A methionine on one β-strand of the target, small ribosomal subunit protein bS6 from the Terrabacteria group, lies where two heavy-chain loops of an antibody Fv meet. Every structure and binding outcome here comes from computational prediction rather than measurement.

Target sequence: MTKYEILYIIRPNIEEEAKKALVERFDSILTDNGAANLESKDWETRKLAYEIQDFREGIYHIVTLEAATDSEALSEFDRLAKINGDILRHMITKVEA

Starting Fv: VH: QVQLVQSGAEVKKPGSSVKVSCKASGGSIISHAISWVRQAPGQGLEWMGWIFTYLALLNYAQKFQGRVIITADESSNTAYMELNSLKSEDTAVYYCAKGLTEKEGGVPFYDLGVLGIWGQGTMVTVSS VL: DIVLTQTPLSLPVSLGDQASISCRSSQSLVDSNGYSFLHWYLQKPGQSPKLLIYKVSNRASGVPDRFSGSGSGTDFTLKISRVEAEDLGVYFCSQGSIFFDITFGAGTKLELK

Co-folded model of the target and the binder:
């Protein structure tokens, strides 16, 4: 099992209930595809260095998880995040030492 | 495959500004984190800040807050570092460096704190 | 900012020696604010620094297996099993992430006796 961290940026004008649903959906995508020990939290709302899709701020959300190197958790997250209109950008990092 | 080529050496007077360029080839500047690091003669390495355009992130080291401006231009594939109000202690070689990026199973992985590729350095001399 | 203390600052060796360089962080690289990891760079005379080891123990592409990194907590070590002439230069430890500003140790000069 390898530890990973995902940072993703949510559009700032999302309604609170829609944001909750988005986060829960993407947490479920990870766990349904083999992720374990998932911790999911908002990091902060930040002014963007430049506009993304005409937004000047974004909600930065962070998820840490563990998954086998051959699991589909990260690839399925990457695929679905790319097509979701409420997720502006995402980044995946290996946290293992 | 990504290479970073920096602008040439500069000689500046105290109180002036310098703007160093860092052009990427073999990849897009906006899809990588670009750090600026300086090294005074005979001294160690000092991180100044970084820009990651893809995530719209920009961060400056506390020491340089208010004097440094880091930017990136997608059309020229070039990052810039501008240092204002130059002093003699700003005499140094200035490097740009790219954060480490790897692909596994078609998924990109980013390690922003790991400086995987460095430019050749730009000597900036501040003297009267 | 996390302070990294390297020892020794100068390490004279003969070719073929084993060399060991220590890096100690002023605080844990994991806290309630996030994570960071310890990395190593080599700067040969007249050259830019080059990544050697990242995230404690991972060798960068093209780095020979005579280089190894280890450590945990606040104490980290770079070892060279058999020093070659191309290994001479200044070694820097470093840490940083999206959560922690990048900092460097003062450097260890690996030089011939």
């Amino acid at each position: 099992m390898t530890k990973y961290e995902i940072l993703y940026i949510i559009r700032p004008n999302i309604e609170e209930e829609a944001k909750k649903a988005l986060v829960e959906r993407f947490d479920s995508i990870l766990t349904d595809n083999g992720a374990a020990n998932l911790e999911s939290k908002d990091w902060e709302t930040r002014k963007l260095a430049y506009e993304i899709q005409d937004f000047r701020e974004g909600i930065y959300h962070i998820v840490t998880l563990e998954a086998a190197t051959d699991s589909e958790a990260l690839s399925e997250f990457d695929r679905l995040a790319k097509i979701n209109g409420d997720i502006l950008r995402h980044m995946i990092t290996k946290v293992e030492a | 495959q990504v290479q970073l080529v920096q602008s040439g050496a500069e000689v500046k007077k105290p109180g002036s500004s310098v703007k160093v360029s860092c052009k990427a080839s073999g990849g897009s500047i906006i899809s990588h984190a670009i750090s600026w690091v300086r090294q005074a003669p005979g001294q160690g390495l000092e991180w100044m800040g970084w820009i990651f355009t893809y995530l719209a992130l920009l961060n400056y080291a506390q020491k340089f807050q208010g004097r440094v401006i880091i930017t990136a231009d997608e059309s020229s594939n070039t990052a810039y570092m501008e240092l204002n109000s130059l002093k003699s202690e700003d005499t140094a070689v200035y490097y740009c460096a790219k954060g480490l990026t790897e692909k596994e199973g078609g998924v990109p992985f980013y390690d922003l704190g790991v400086l995987g590729i460095w430019g050749q350095g730009t000597m900036v001399t501040v003297s009267s | 900012d996390i302070v990294l203390t390297q020892t020794p600052l100068s390490l004279p060796v003969s070719l073929g020696d084993q060399a060991s360089i220590s890096c100690r962080s002023s605080q844990s690289l994991v806290d309630s604010n996030g994570y960071s990891f310890l990395h190593w760079y080599l700067q040969k005379p007249g050259q830019s620094p080059k990544l050697l080891i990242y995230k404690v123990s991972n060798r960068a592409s093209g780095v020979p297996d005579r280089f190894s990194g280890s450590g945990s907590g606040t104490d980290f070590t770079l070892k060279i099993s058999r020093v070659e002439a191309e290994d001479l230069g200044v070694y820097f430890c470093s840490q940083g992430s999206i959560f922690f500003d990048i900092t460097f140790g003062a450097g260890t000069k690996l030089e011939l006796k």

Numbering runs sequentially along each chain. Each candidate makes one replacement in the baseline, the best design so far.

Q: Is light-chain Ser57Asp predicted to bind more strongly or more weakly than the baseline?

A: More weakly. Neither serine nor aspartate at this CDR-L2 position keeps a steady contact with the target, so the contacts leave the loss unexplained. Serine stays.

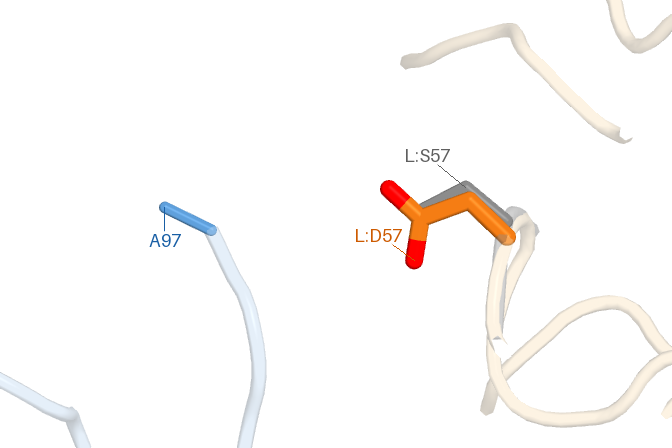
Light-chain Ser57Asp with target Ala97, showing the old side chain in gray, the new in orange and the target in blue. Each close-up shows one of several predicted models, with close polar atoms joined by dashes; the text counts only contacts that most of the models share.

Q: Would heavy-chain Thr53Gly strengthen the modelled grip?

A: No, it weakens it, so threonine stays. In CDR-H2, threonine rests against target Tyr50. Glycine offers only a backbone hydrogen bond there, and nearby heavy-chain Leu55 loses target Leu7. Removing the side chain probably costs packing and loosens the loop.

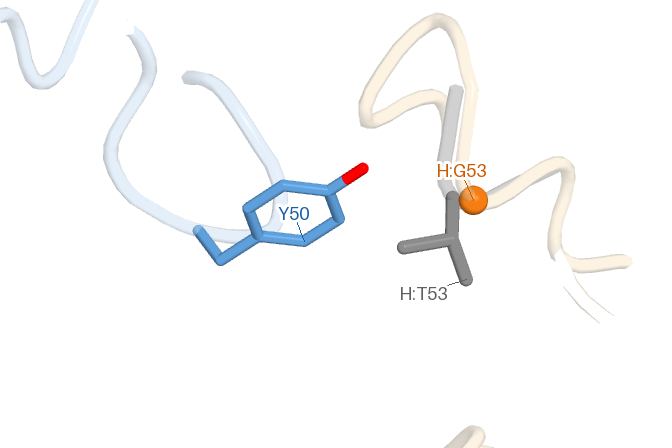
Heavy-chain Thr53Gly with target Tyr50.

Q: Is light-chain Tyr35Thr worth synthesizing for tighter binding?

A: No, it is predicted to bind worse and is dropped. Both residues contact target Val95 from CDR-L1, so no partner is lost, though the smaller threonine may cover that hydrophobic side chain less fully.

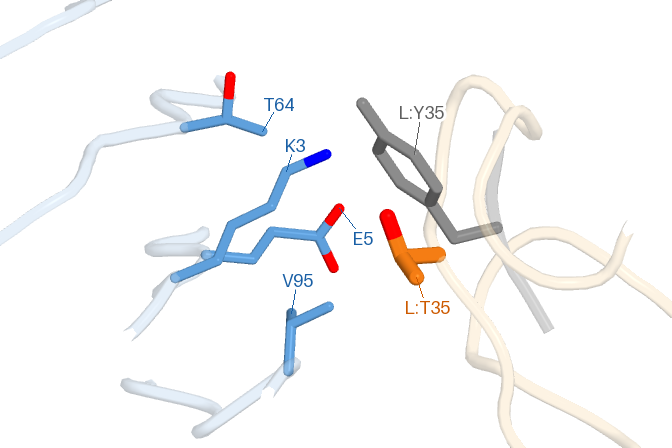
Light-chain Tyr35Thr with target Lys3, Glu5, Thr64 and Val95.

Q: What is the predicted binding consequence of heavy-chain Asp111Glu?

A: Decline. This CDR-H3 replacement keeps the charge and adds one methylene. Either acid only grazes target Thr93 and Lys94, so the contacts offer no explanation. Aspartate remains.

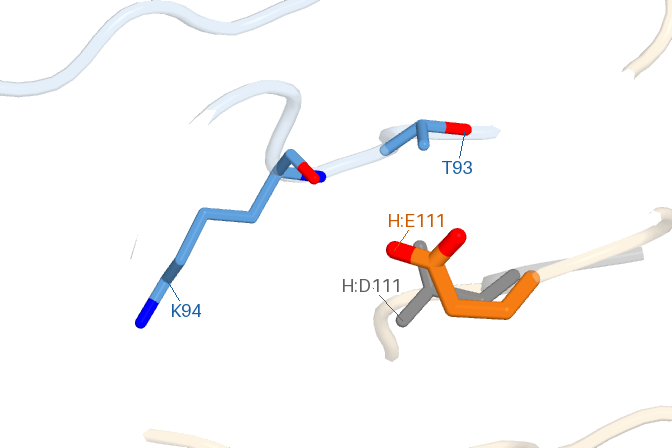
Heavy-chain Asp111Glu with target Thr93 and Lys94.

Q: Should light-chain Phe99His bind less or more avidly than the baseline?

A: More avidly, by prediction. From CDR-L3, phenylalanine lies against target Glu5, Trp43 and Ile62. Histidine keeps only Glu5 but adds a hydrogen bond to it. A polar ring seems to suit that carboxylate well enough to outweigh the lost hydrophobic contacts. His99 joins the baseline.

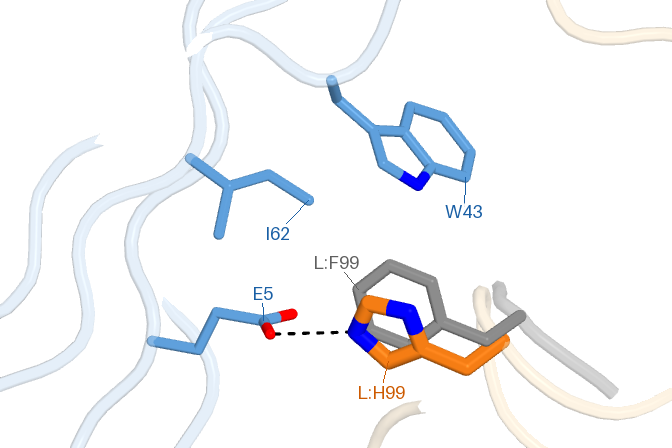
Light-chain Phe99His with target Glu5, Trp43 and Ile62.

Q: What would you expect heavy-chain Thr53Ser to do to binding strength?

A: Probably nothing. Serine lacks threonine's methyl group but still sits against target Tyr50, and its backbone hydrogen-bonds to that residue. Even a small side chain apparently supplies what glycine cannot. The baseline keeps threonine.

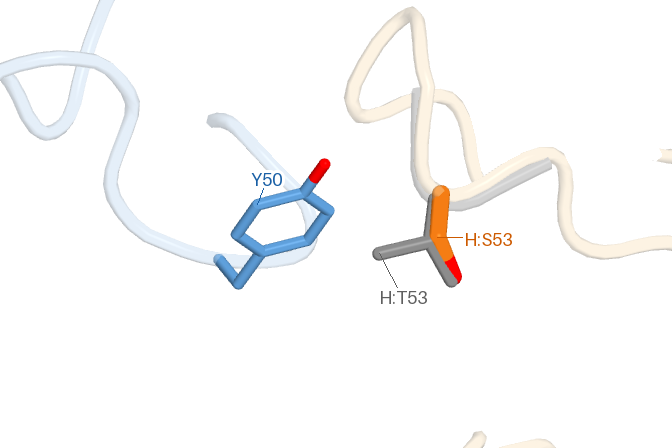
Heavy-chain Thr53Ser with target Tyr50.

Q: Is heavy-chain Leu58Ile a stronger or a weaker predicted binder than the baseline?

A: Neither; it is about equivalent. Leucine in CDR-H2 just brushes target Arg46 and Ala49. Isoleucine settles against Ala49, while heavy-chain Ile51 gains contact with target Tyr50. These additions bring no evident benefit, and leucine stays.

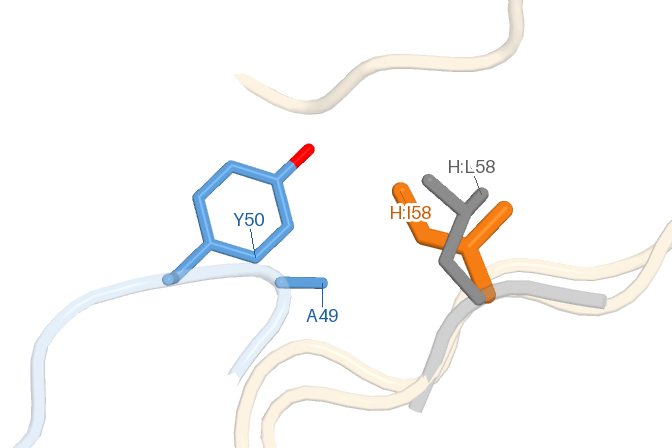
Heavy-chain Leu58Ile with target Ala49 and Tyr50.

Q: Would heavy-chain Phe109Tyr tighten the computed hold on the target?

A: Yes, and it enters the baseline. In CDR-H3, phenylalanine contacts target Tyr4, Leu74 and Ile92. Tyrosine keeps Tyr4 and Ile92 and trades Leu74 for Lys94. A ring with a polar tip may better suit this partly polar patch, although no new hydrogen bond appears.

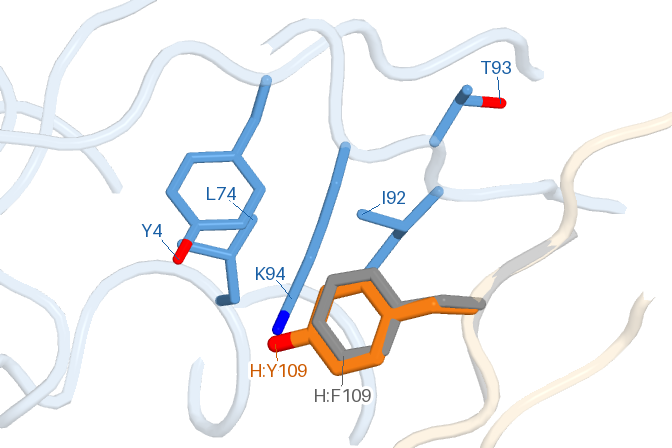
Heavy-chain Phe109Tyr with target Tyr4, Leu74, Ile92, Thr93 and Lys94.

Q: If tighter binding is the goal, is heavy-chain Thr53Gln worth making?

A: Probably not; predicted binding looks unchanged. In the current baseline, threonine both touches target Tyr50 and hydrogen-bonds to it through the backbone. Glutamine keeps only the packing. Together with serine and glycine, this suggests that side-chain contact matters more than that bond. Threonine remains.

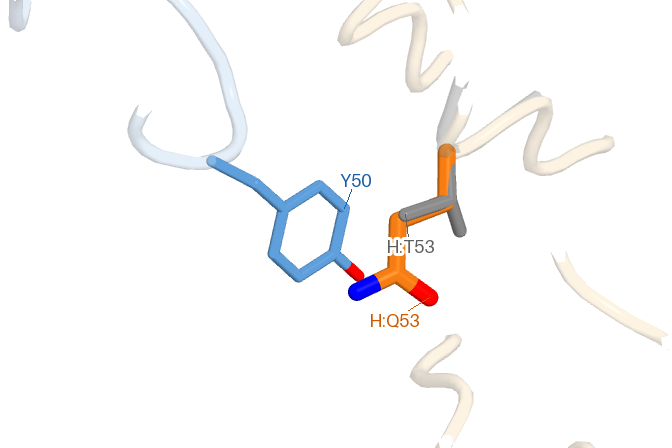
Heavy-chain Thr53Gln with target Tyr50.

Q: What verdict describes the predicted effect of light-chain Val56Ile on binding?

A: None. Neither residue holds a lasting target contact from this part of CDR-L2, so the extra carbon presumably has nothing to bury. Valine is retained.

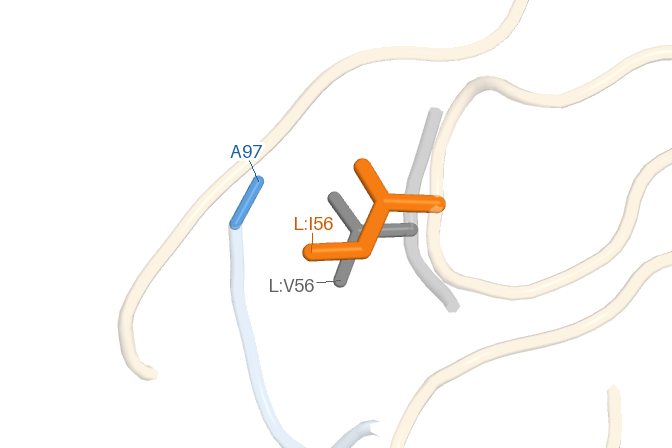
Light-chain Val56Ile with target Ala97.

Q: Does heavy-chain Leu57Ile bind less or more avidly in the model?

A: About equally avidly. Leucine in CDR-H2 leans on target Arg46 and Tyr60, whereas isoleucine only skims target Ala49. That packing may therefore contribute little, or be offset in ways the contacts do not show. The baseline stands.

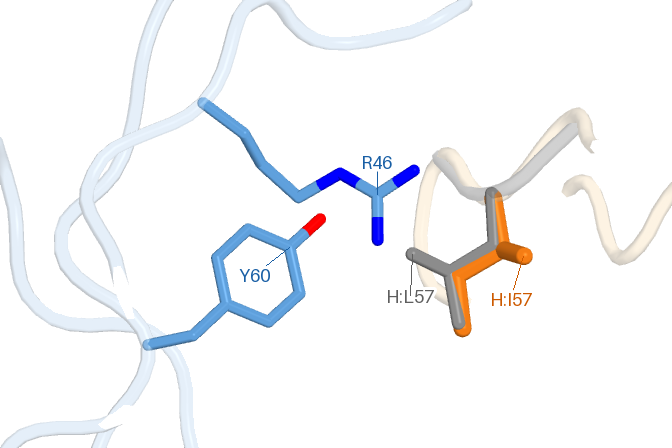
Heavy-chain Leu57Ile with target Arg46 and Tyr60.

Q: What, if anything, should light-chain His99Ile do to binding strength?

A: It is predicted to weaken it greatly. Histidine's hydrogen bond and packing with target Glu5 disappear, and isoleucine touches only target Trp43. Since both phenylalanine and isoleucine fall short of histidine, the position appears to need a polar partner for Glu5. Histidine stays.

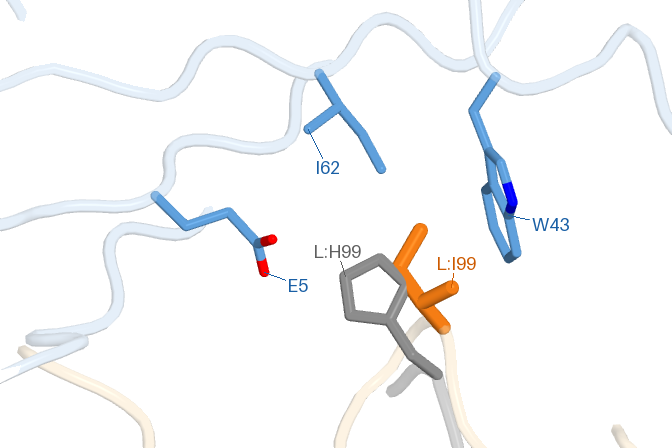
Light-chain His99Ile with target Glu5, Trp43 and Ile62.

Q: Which better describes heavy-chain Tyr110Phe in the model: stronger than the baseline, or weaker?

A: Far weaker, so tyrosine stays. In CDR-H3, tyrosine lies on target Met91, while its backbone hydrogen-bonds to the backbone of target Ile92 and to target Thr93. Phenylalanine touches Met91 and Thr93, but both bonds vanish and the pose shifts.

Heavy-chain Val107 loses target Ser75 and Asp78, and heavy-chain Tyr109 loses target Tyr4. New CDR-H2 contacts with target Met91, Trp43 and Arg46 evidently do not compensate. The lost anchoring plausibly explains the drop, but why removing a hydroxyl disrupts backbone bonds is unclear.

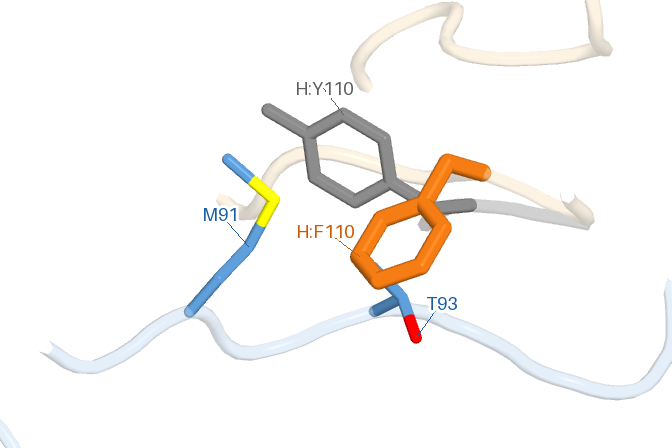
Heavy-chain Tyr110Phe with target Met91 and Thr93, with the old binder laid onto the new pose.

Q: Would heavy-chain Leu55Met strengthen the predicted grip?

A: Yes, and it is carried forward. From CDR-H2, leucine contacts target Leu7 and Met91, with a backbone hydrogen bond to target Tyr60. Methionine keeps all this and also reaches target Ile9, Arg89 and His90. Its longer, flexible side chain probably fits this patch of β-sheet more fully. Elsewhere, heavy-chain Phe52 meets target Met91, and the backbone of heavy-chain framework Ala72 hydrogen-bonds to target Tyr50.

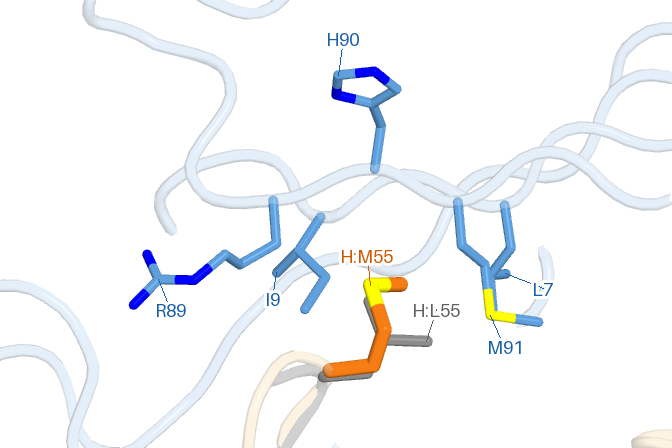
Heavy-chain Leu55Met with target Leu7, Ile9, Arg89, His90 and Met91.

Q: Does heavy-chain Val107Gln merit synthesis as a route to tighter binding?

A: No, it is expected to bind worse. Valine in CDR-H3 sits against Ser75 and Asp78 on a target helix. Glutamine keeps only Asp78, although heavy-chain Tyr109 picks up target Leu74. A compact side chain seems to fit the helix better than a long polar one, and valine remains.

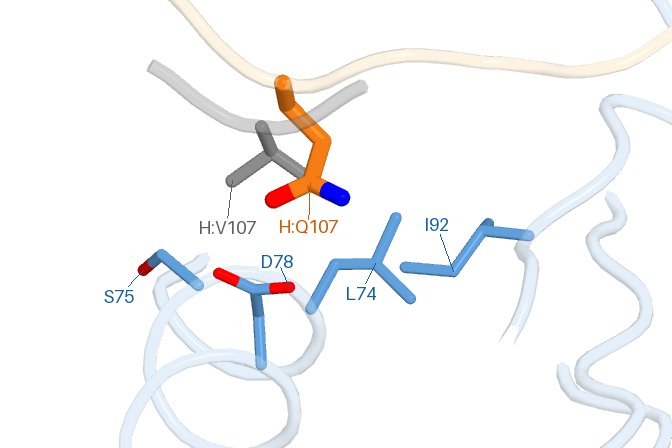
Heavy-chain Val107Gln with target Leu74, Ser75, Asp78 and Ile92.

Q: What predicted change in binding follows heavy-chain Pro108Leu?

A: None. Proline in CDR-H3 lightly touches target Asp78 and Ile92, and leucine only Ile92. Heavy-chain Ala56 gains target Ile52, while heavy-chain Ala72 loses its bond to target Tyr50. These small changes may cancel. Proline stays.

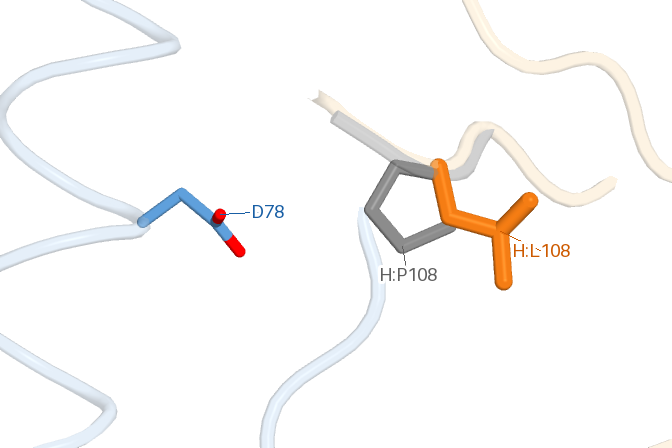
Heavy-chain Pro108Leu with target Asp78.

The best design combines light-chain Phe99His with heavy-chain Phe109Tyr and Leu55Met. It is predicted to bind far better than the starting Fv, with a confidently modelled interface.

Final Fv: VH: QVQLVQSGAEVKKPGSSVKVSCKASGGSIISHAISWVRQAPGQGLEWMGWIFTYMALLNYAQKFQGRVIITADESSNTAYMELNSLKSEDTAVYYCAKGLTEKEGGVPYYDLGVLGIWGQGTMVTVSS VL: DIVLTQTPLSLPVSLGDQASISCRSSQSLVDSNGYSFLHWYLQKPGQSPKLLIYKVSNRASGVPDRFSGSGSGTDFTLKISRVEAEDLGVYFCSQGSIHFDITFGAGTKLELK

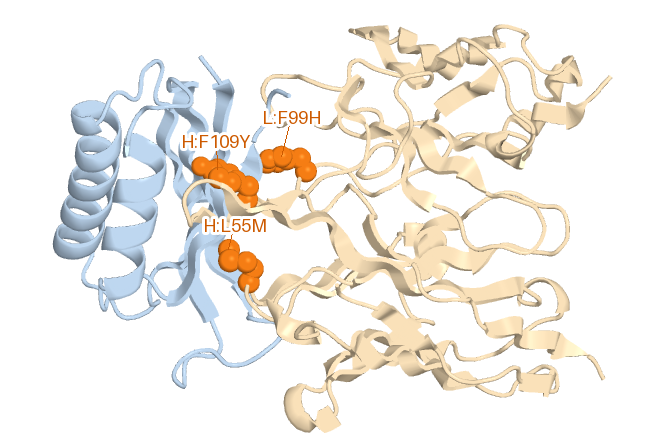
The final complex, with the target in pale blue, the binder in pale orange and side chains that differ from the start as orange spheres.

Against this target, the predictions favor close packing around Met91 and a hydrogen bond across the strand edge at Ile92. In the heavy chain, that means a long, flexible hydrophobic methionine at 55 and tyrosine at 110. They also favor heavy-chain tyrosine at 109 against target Tyr4, Ile92 and Lys94, compact valine at 107 against the helix, and a side chain at 53 to meet target Tyr50. In the light chain, they favor histidine at 99 to hydrogen-bond with target Glu5, and tyrosine at 35 over target Val95.

The predictions argue most strongly against phenylalanine at heavy-chain 110 and isoleucine at light-chain 99. They also disfavor glycine at heavy-chain 53, glutamine at heavy-chain 107 and threonine at light-chain 35. Positions with little target contact offer no predicted gain among the replacements tried, and heavy-chain Asp111Glu and light-chain Ser57Asp suggest that even these can carry a cost.